# Editing a nanobody against a helix-turn-helix regulator

The target is a helix-turn-helix transcriptional regulator from Acetobacteraceae.

Target sequence: MSLATRLRTLREHATLGQAEVAAALDVSIPTVSEWESGKKKPSRHRIPALARLFGVSTDYLLSGQELRLPDRDENGEEESLVALYRAADREVKIAVMTLLRAASDKN

Starting nanobody, numbered sequentially: QVQLVESGGGLVQAGGSLRLSCAASGIFSSLRILAWYRQDPGKQRALVARILGNDTTFYDDSVKGRFTISRDNAKNTVHLQMNSLKPEDTAVYYCNANRVRYMLQYWGQGTQVTVSS

All structures and effects on binding described here were predicted by computation, and none was measured.

## 1. Leu52→Gln/Thr56→Val

In the binder's CDR2, Leu52 rested against target Leu16 and Leu53, and Thr56 against target Ala24. The mutant scored below the starting design and could not be placed reliably on the target. Polar glutamine may suit the leucine patch poorly, though the edit at 56 could also have contributed.

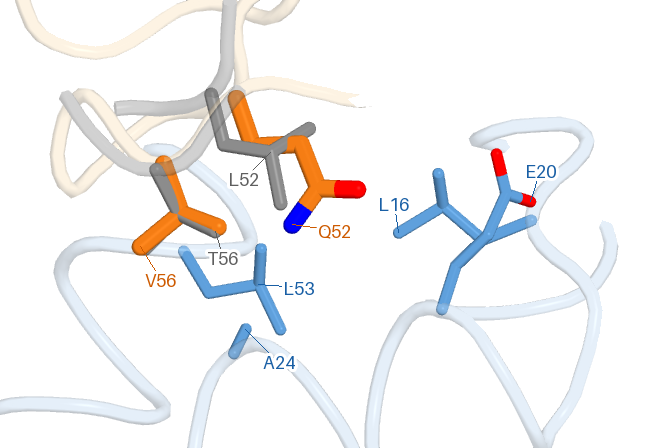
Leu52→Gln/Thr56→Val near target Leu16, Ala24 and Leu53, with old side chains gray, new ones orange and target residues blue. In every panel, a dashed line is a polar contact in that particular model; the text follows the consensus of the predictions, so the two can differ.

## 2. Gly53→Asn/Asn54→Asp

Binder Gly53 shared a backbone hydrogen bond with target Leu53, while Asn54 lay against target Arg52 and Leu53. This pair also scored below the starting design. No dependable binding mode emerged, perhaps because the added bulk or charge disturbed a close backbone approach.

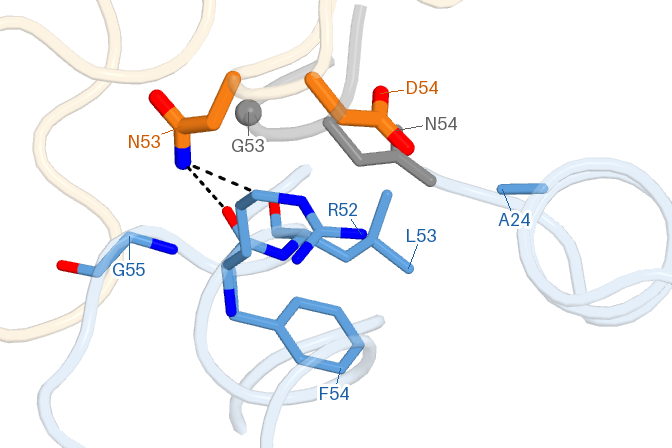
Gly53→Asn/Asn54→Asp beside target Arg52, Leu53 and Gly55.

## 3. Met103→Gly

Met103, in CDR3, leaned on target His13. With glycine there, the mutant scored above the starting design and was carried forward. The binder resettled, and both Gly103 and Val100 formed backbone hydrogen bonds to His13. Val100 also reached target Phe54, and binder Asn54 bonded to target Ala24's backbone. Removing the side chain probably let the loop's main chain approach the histidine.

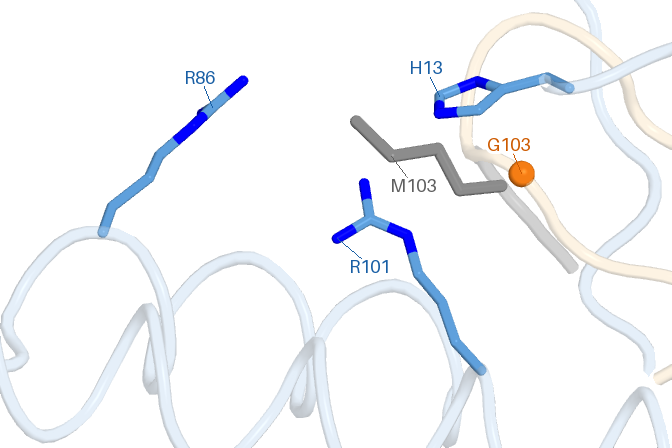
Met103→Gly with target His13, Arg86 and Arg101.

## 4. Asn98→Ile

Binder Asn98 hydrogen-bonded to the backbone of target His13. Its replacement scored above the best design so far and was kept. In an adjusted pose, Ile98 met target Ala14, and binder Arg101 gained a backbone hydrogen bond to His13. Nonpolar contact with alanine's methyl group, together with the new bond, apparently outweighed the lost one.

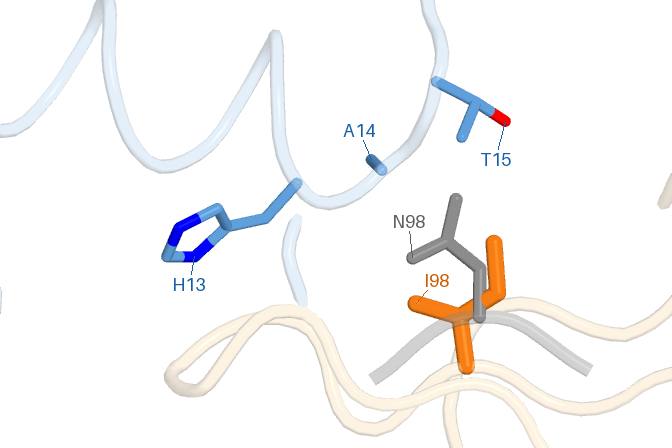
Asn98→Ile beside target His13, Ala14 and Thr15.

## 5. Ile33→Ala/Arg101→Pro

Binder Ile33 grazed target Ala14 and Leu53. Arg101 bonded to target His13, contacted Tyr60 and formed a salt bridge with Glu66. The mutant scored far below the best design so far. Ala33 only brushed Ala14, and Pro101 lost the salt bridge. As the binder moved, Val100 and Gly103 lost their bonds to His13, suggesting that rigid proline distorted CDR3, although neither edit was tested alone.

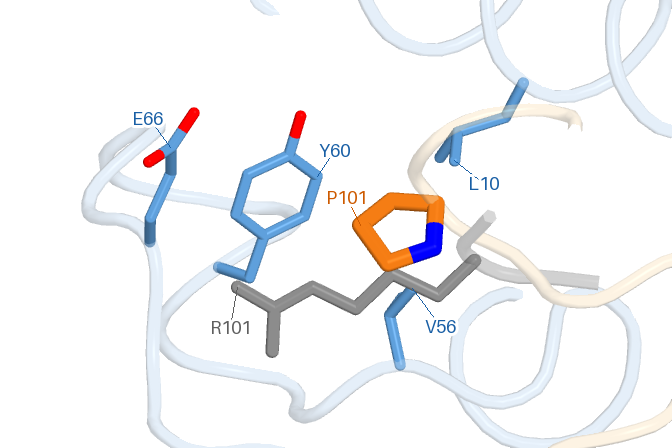
Arg101→Pro among target Leu10, Val56, Tyr60 and Glu66.

## 6. Arg50→Phe/Arg101→Ile

Binder Arg50 hydrogen-bonded to target Thr15 and paired with Glu20, while Arg101 paired with target Glu66. Replacing both gave a mutant that scored far below the best design so far. Its position on the target was uncertain, plausibly because hydrocarbon side chains cannot supply either salt bridge.

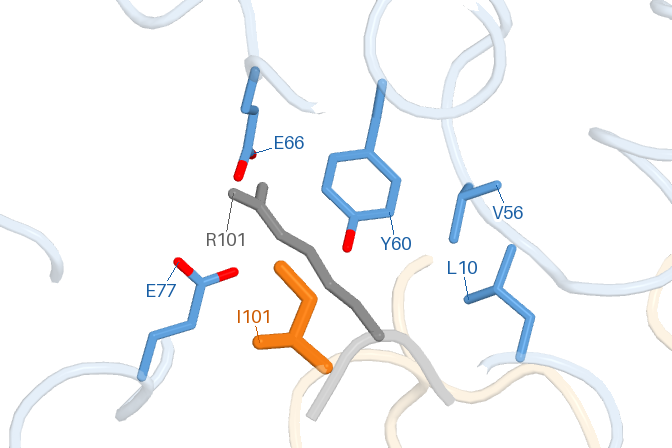
Arg101→Ile, laid onto the earlier design's pose, near target Tyr60 and Glu66.

## 7. Phe28→Ser/Gly53→Ala

Phe28, in CDR1, had no consistent target contact, and Gly53 made its backbone bond to target Leu53. This mutant scored above the best design so far, so both edits stayed. Ser28 made no steady contact either, while Ala53 lightly touched target residues 52 to 55 without the old bond. The binder shifted, with Leu31 replacing Arg32 against target Gly55. These contacts do not explain the gain.

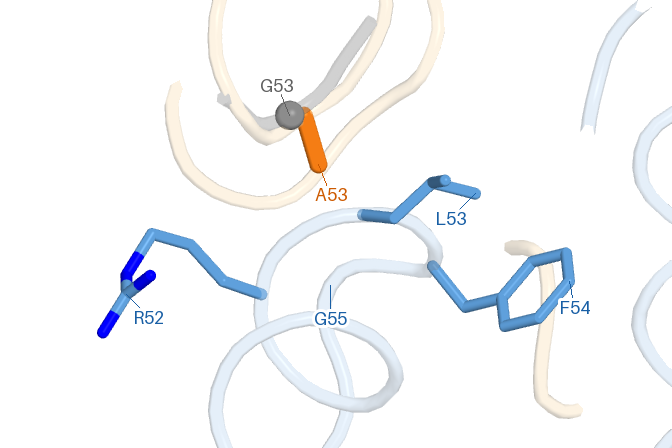
Gly53→Ala near target Arg52, Leu53, Phe54 and Gly55, with the old binder laid onto the new pose.

## 8. Leu31→Ile/Thr57→Ile

Binder Leu31 sat against target Gly55, and Thr57 had no lasting partner. The two isoleucines scored below the best design so far. The pose changed, but Ile31 kept Gly55 and Ile57 gained nothing, leaving the cause unclear.

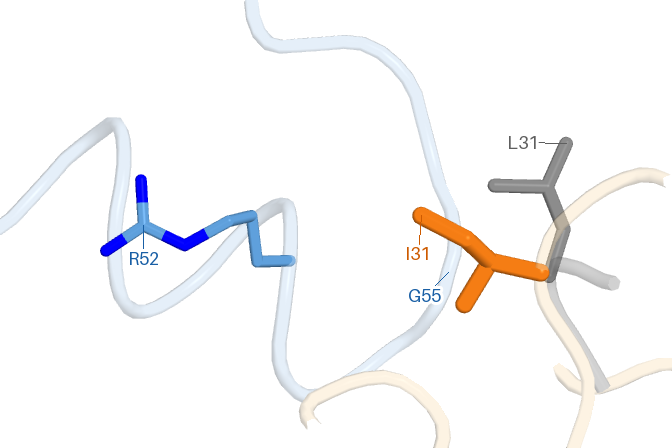
Leu31→Ile near target Arg52 and Gly55.

## 9. Phe58→Leu/Arg101→Lys

Binder Phe58 lay against target Glu20, and Arg101 engaged target His13, Tyr60 and Glu66. Though conservative, these edits scored below the best design so far. Both new residues kept those partners, but binder Arg50 lost target Leu16 and its Glu20 salt bridge, and Thr56 left target Ala24. The phenyl ring may help hold Arg50 in place.

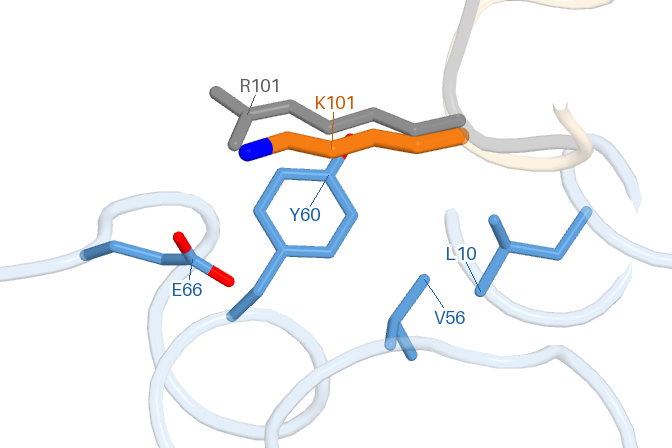
Arg101→Lys near target Tyr60 and Glu66, with the old binder laid onto the new pose.

## 10. Arg32→Lys/Gly103→Asp

Binder Arg32 had no steady contact at this stage, and Gly103 bonded through its backbone to target His13. The result scored far below the best design so far. In a changed pose, Lys32 took over target Gly55 from Leu31, and Asp103 touched His13 without the bond. Methionine had behaved similarly, suggesting that a side chain here obstructs the backbone's approach.

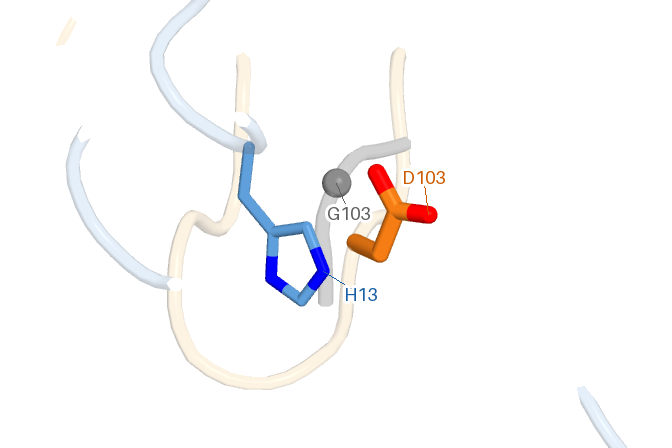
Gly103→Asp beside target His13.

## 11. Phe58→Pro

This edit changed only binder Phe58, the ring against target Glu20. Proline scored below the best design so far. It made no steady contact, the binder moved, and Arg50 again lost target Leu16 and the Glu20 salt bridge. That supports a bracing role for the ring, though proline may also distort the strand.

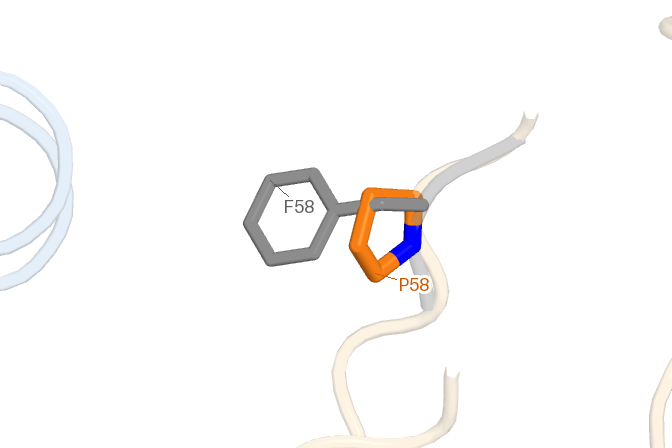
Phe58→Pro, with the old binder laid onto the new pose and no target residue close enough to draw.

## 12. Phe58→Asn/Arg99→Tyr

Binder Phe58 contacted target Glu20, while Arg99 only skimmed target Glu79. The mutant scored below the best design so far. Asn58 scarcely reached Glu20, and Tyr99 found no stable partner. As the pose altered, Arg50 lost Leu16 and a hydrogen bond to Thr15 on the target, and Leu52 lost target Leu53. Once more, removing the ring seemed to loosen CDR2.

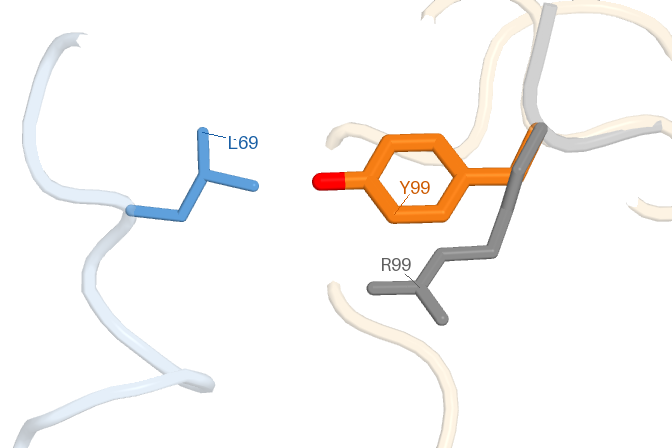
Arg99→Tyr near target Leu69, with the old binder laid onto the new pose.

## 13. Ser29→Leu/Ile33→Thr

In CDR1, Ser29 had no regular target contact, and Ile33 now rested on target Ala14. Together the edits scored above the best design so far and were retained. Leu29 found no steady partner, Thr33 only grazed Ala14, and binder Leu31 lost target Gly55. The contacts offer no explanation for the improvement.

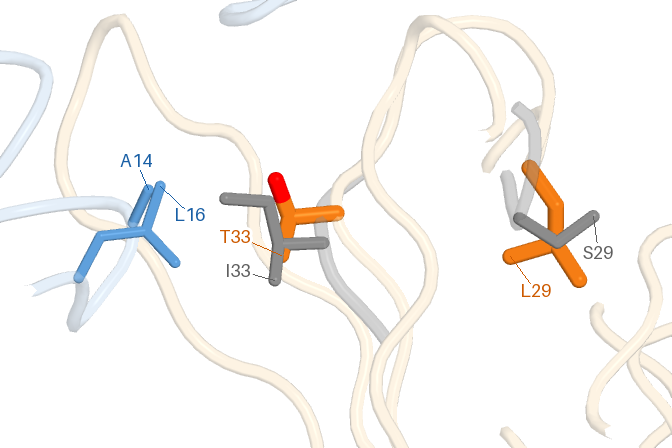
Ser29→Leu/Ile33→Thr with target Ala14 and Leu16.

## 14. Ile27→Ser/Val100→Leu

Binder Ile27 brushed target Glu79. Val100 nestled among target Leu10, Ala14 and Phe54, with its backbone bonded to His13. This combination scored far below the best design so far. Ser27 still brushed Glu79, but Leu100 lost Leu10 and pressed against His13. Despite new contacts elsewhere, binder Arg50 lost its Glu20 salt bridge and Thr56 lost target Ala24. Leucine may be too large for this site.

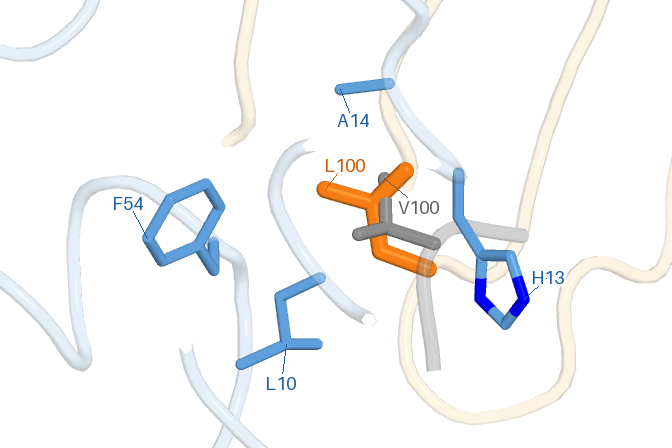
Val100→Leu among target Leu10, His13, Ala14 and Phe54.

## 15. Arg101→Trp

Binder Arg101 lay along target Tyr60 and paired with Glu66. Tryptophan scored below the best design so far. In a new pose it contacted target Tyr60, Glu66 and Leu69 and bonded to His13, while binder Arg32 paired with target Asp71. These gains apparently did not repay the lost salt bridge to Glu66.

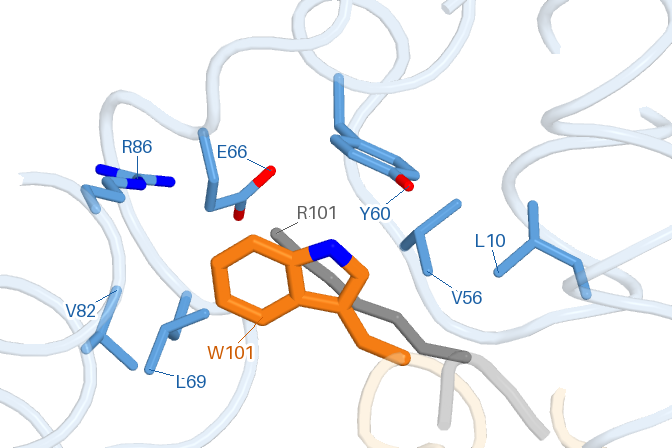
Arg101→Trp near target Tyr60, Glu66 and Leu69.

## 16. Ile98→Leu/Leu104→Tyr

Binder Ile98 contacted target Ala14, and Leu104 had no persistent partner. The mutant scored far below the best design so far. Leu98 kept Ala14 and Tyr104 skimmed target Glu77, but the binder shifted, breaking the contacts of Arg50 with target Glu20 and Thr56 with target Ala24. A change of shape in CDR3 may thus unseat CDR2.

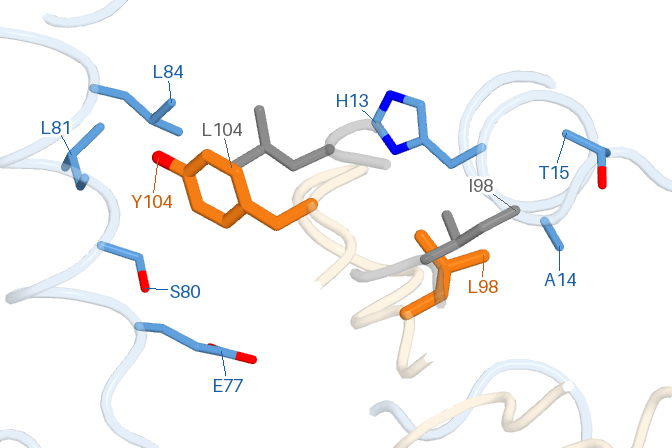
Ile98→Leu/Leu104→Tyr with target His13, Ala14, Thr15 and Glu77.

## 17. Gly26→Arg/Asn54→His

Binder Gly26 lightly touched target Glu79. Asn54 lay against target Arg52 and Leu53, sharing a backbone hydrogen bond with Arg52. These edits scored below the best design so far. Arg26 gained a backbone bond to target Ser80, but His54 kept only simple contact with Arg52, and binder Thr56 lost target Ala24. The bulkier histidine may fit this turn less well.

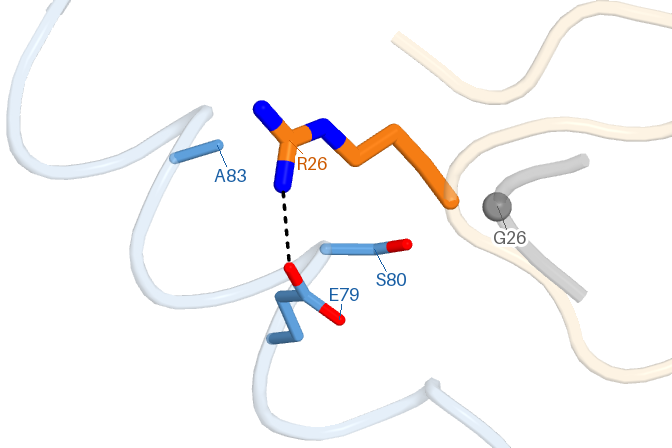
Gly26→Arg near target Glu79, Ser80 and Ala83.

## 18. Ile98→Leu/Val100→Ile

Binder Ile98 and Val100 both touched target Ala14, and Val100 also reached Leu10, His13 and Phe54. Modest as they were, the edits scored far below the best design so far. Local contacts survived, yet the binder moved, and again Arg50 lost target Glu20 and Thr56 lost Ala24. Leu98 was shared with mutant 16, making it a suspect, though Ile100 may also crowd the site.

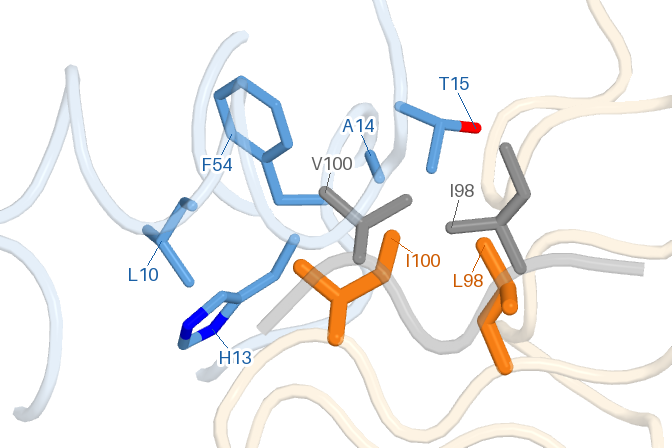
Ile98→Leu/Val100→Ile among target Leu10, His13, Ala14 and Phe54.

## 19. Ala53→Arg

Binder Ala53 made glancing contact with target residues 52 to 55. Arginine there scored far below the best design so far. It sat against target Arg52, bringing two positive charges together, and binder Asn54 lost its backbone bond to that residue. Repulsion and crowding were the likely causes.

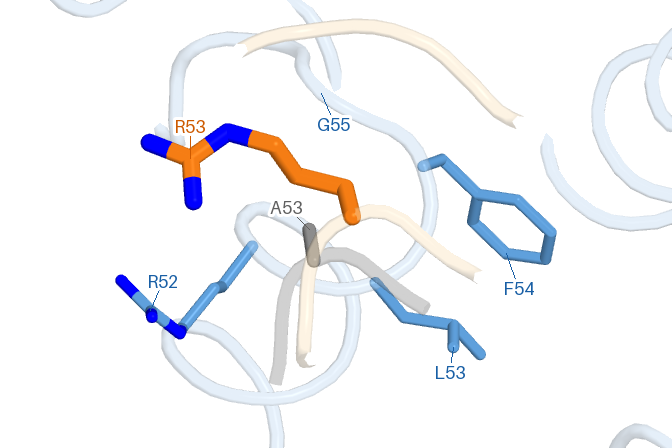
Ala53→Arg beside target Arg52, Leu53, Phe54 and Gly55.

## What the predictions favor

Mutant 13 was the best overall. It carried Phe28→Ser/Ser29→Leu/Ile33→Thr/Gly53→Ala/Asn98→Ile/Met103→Gly and scored far above the starting design, with a confidently predicted interface.

Final nanobody: QVQLVESGGGLVQAGGSLRLSCAASGISLSLRTLAWYRQDPGKQRALVARILANDTTFYDDSVKGRFTISRDNAKNTVHLQMNSLKPEDTAVYYCNAIRVRYGLQYWGQGTQVTVSS

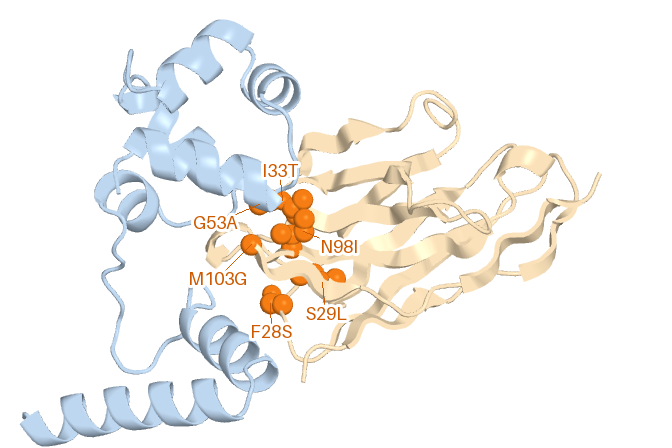
The final complex, with the target pale blue, the binder pale orange and side chains that differ from the start as orange spheres.

In CDR3, the predictions favored compact nonpolar residues, with Ile98 on target Ala14 and Val100 among target Leu10, Ala14 and Phe54. Glycine at 103 apparently let the loop's backbone bond to target His13.

In CDR2, they favored Arg50 reaching target Thr15 and Glu20, with aromatic Phe58 alongside. Nonpolar Leu52 covered target Leu16 and Leu53, small Ala53 and Asn54 fitted beside target Arg52, and Thr56 met target Ala24. Positive charge also suited the target's other glutamates, with binder Arg101 pairing with Glu66, and Arg32 and Arg99 with Glu79.

The predictions argued against positive charge at binder position 53, a side chain at 103, and replacing Phe58 or Arg101. Paired edits also cast doubt on leucine at 98 and extra bulk at 100. Even conservative edits called for checking the whole interface, since every mutant seen to lose the salt bridge from binder Arg50 to target Glu20 scored below its parent.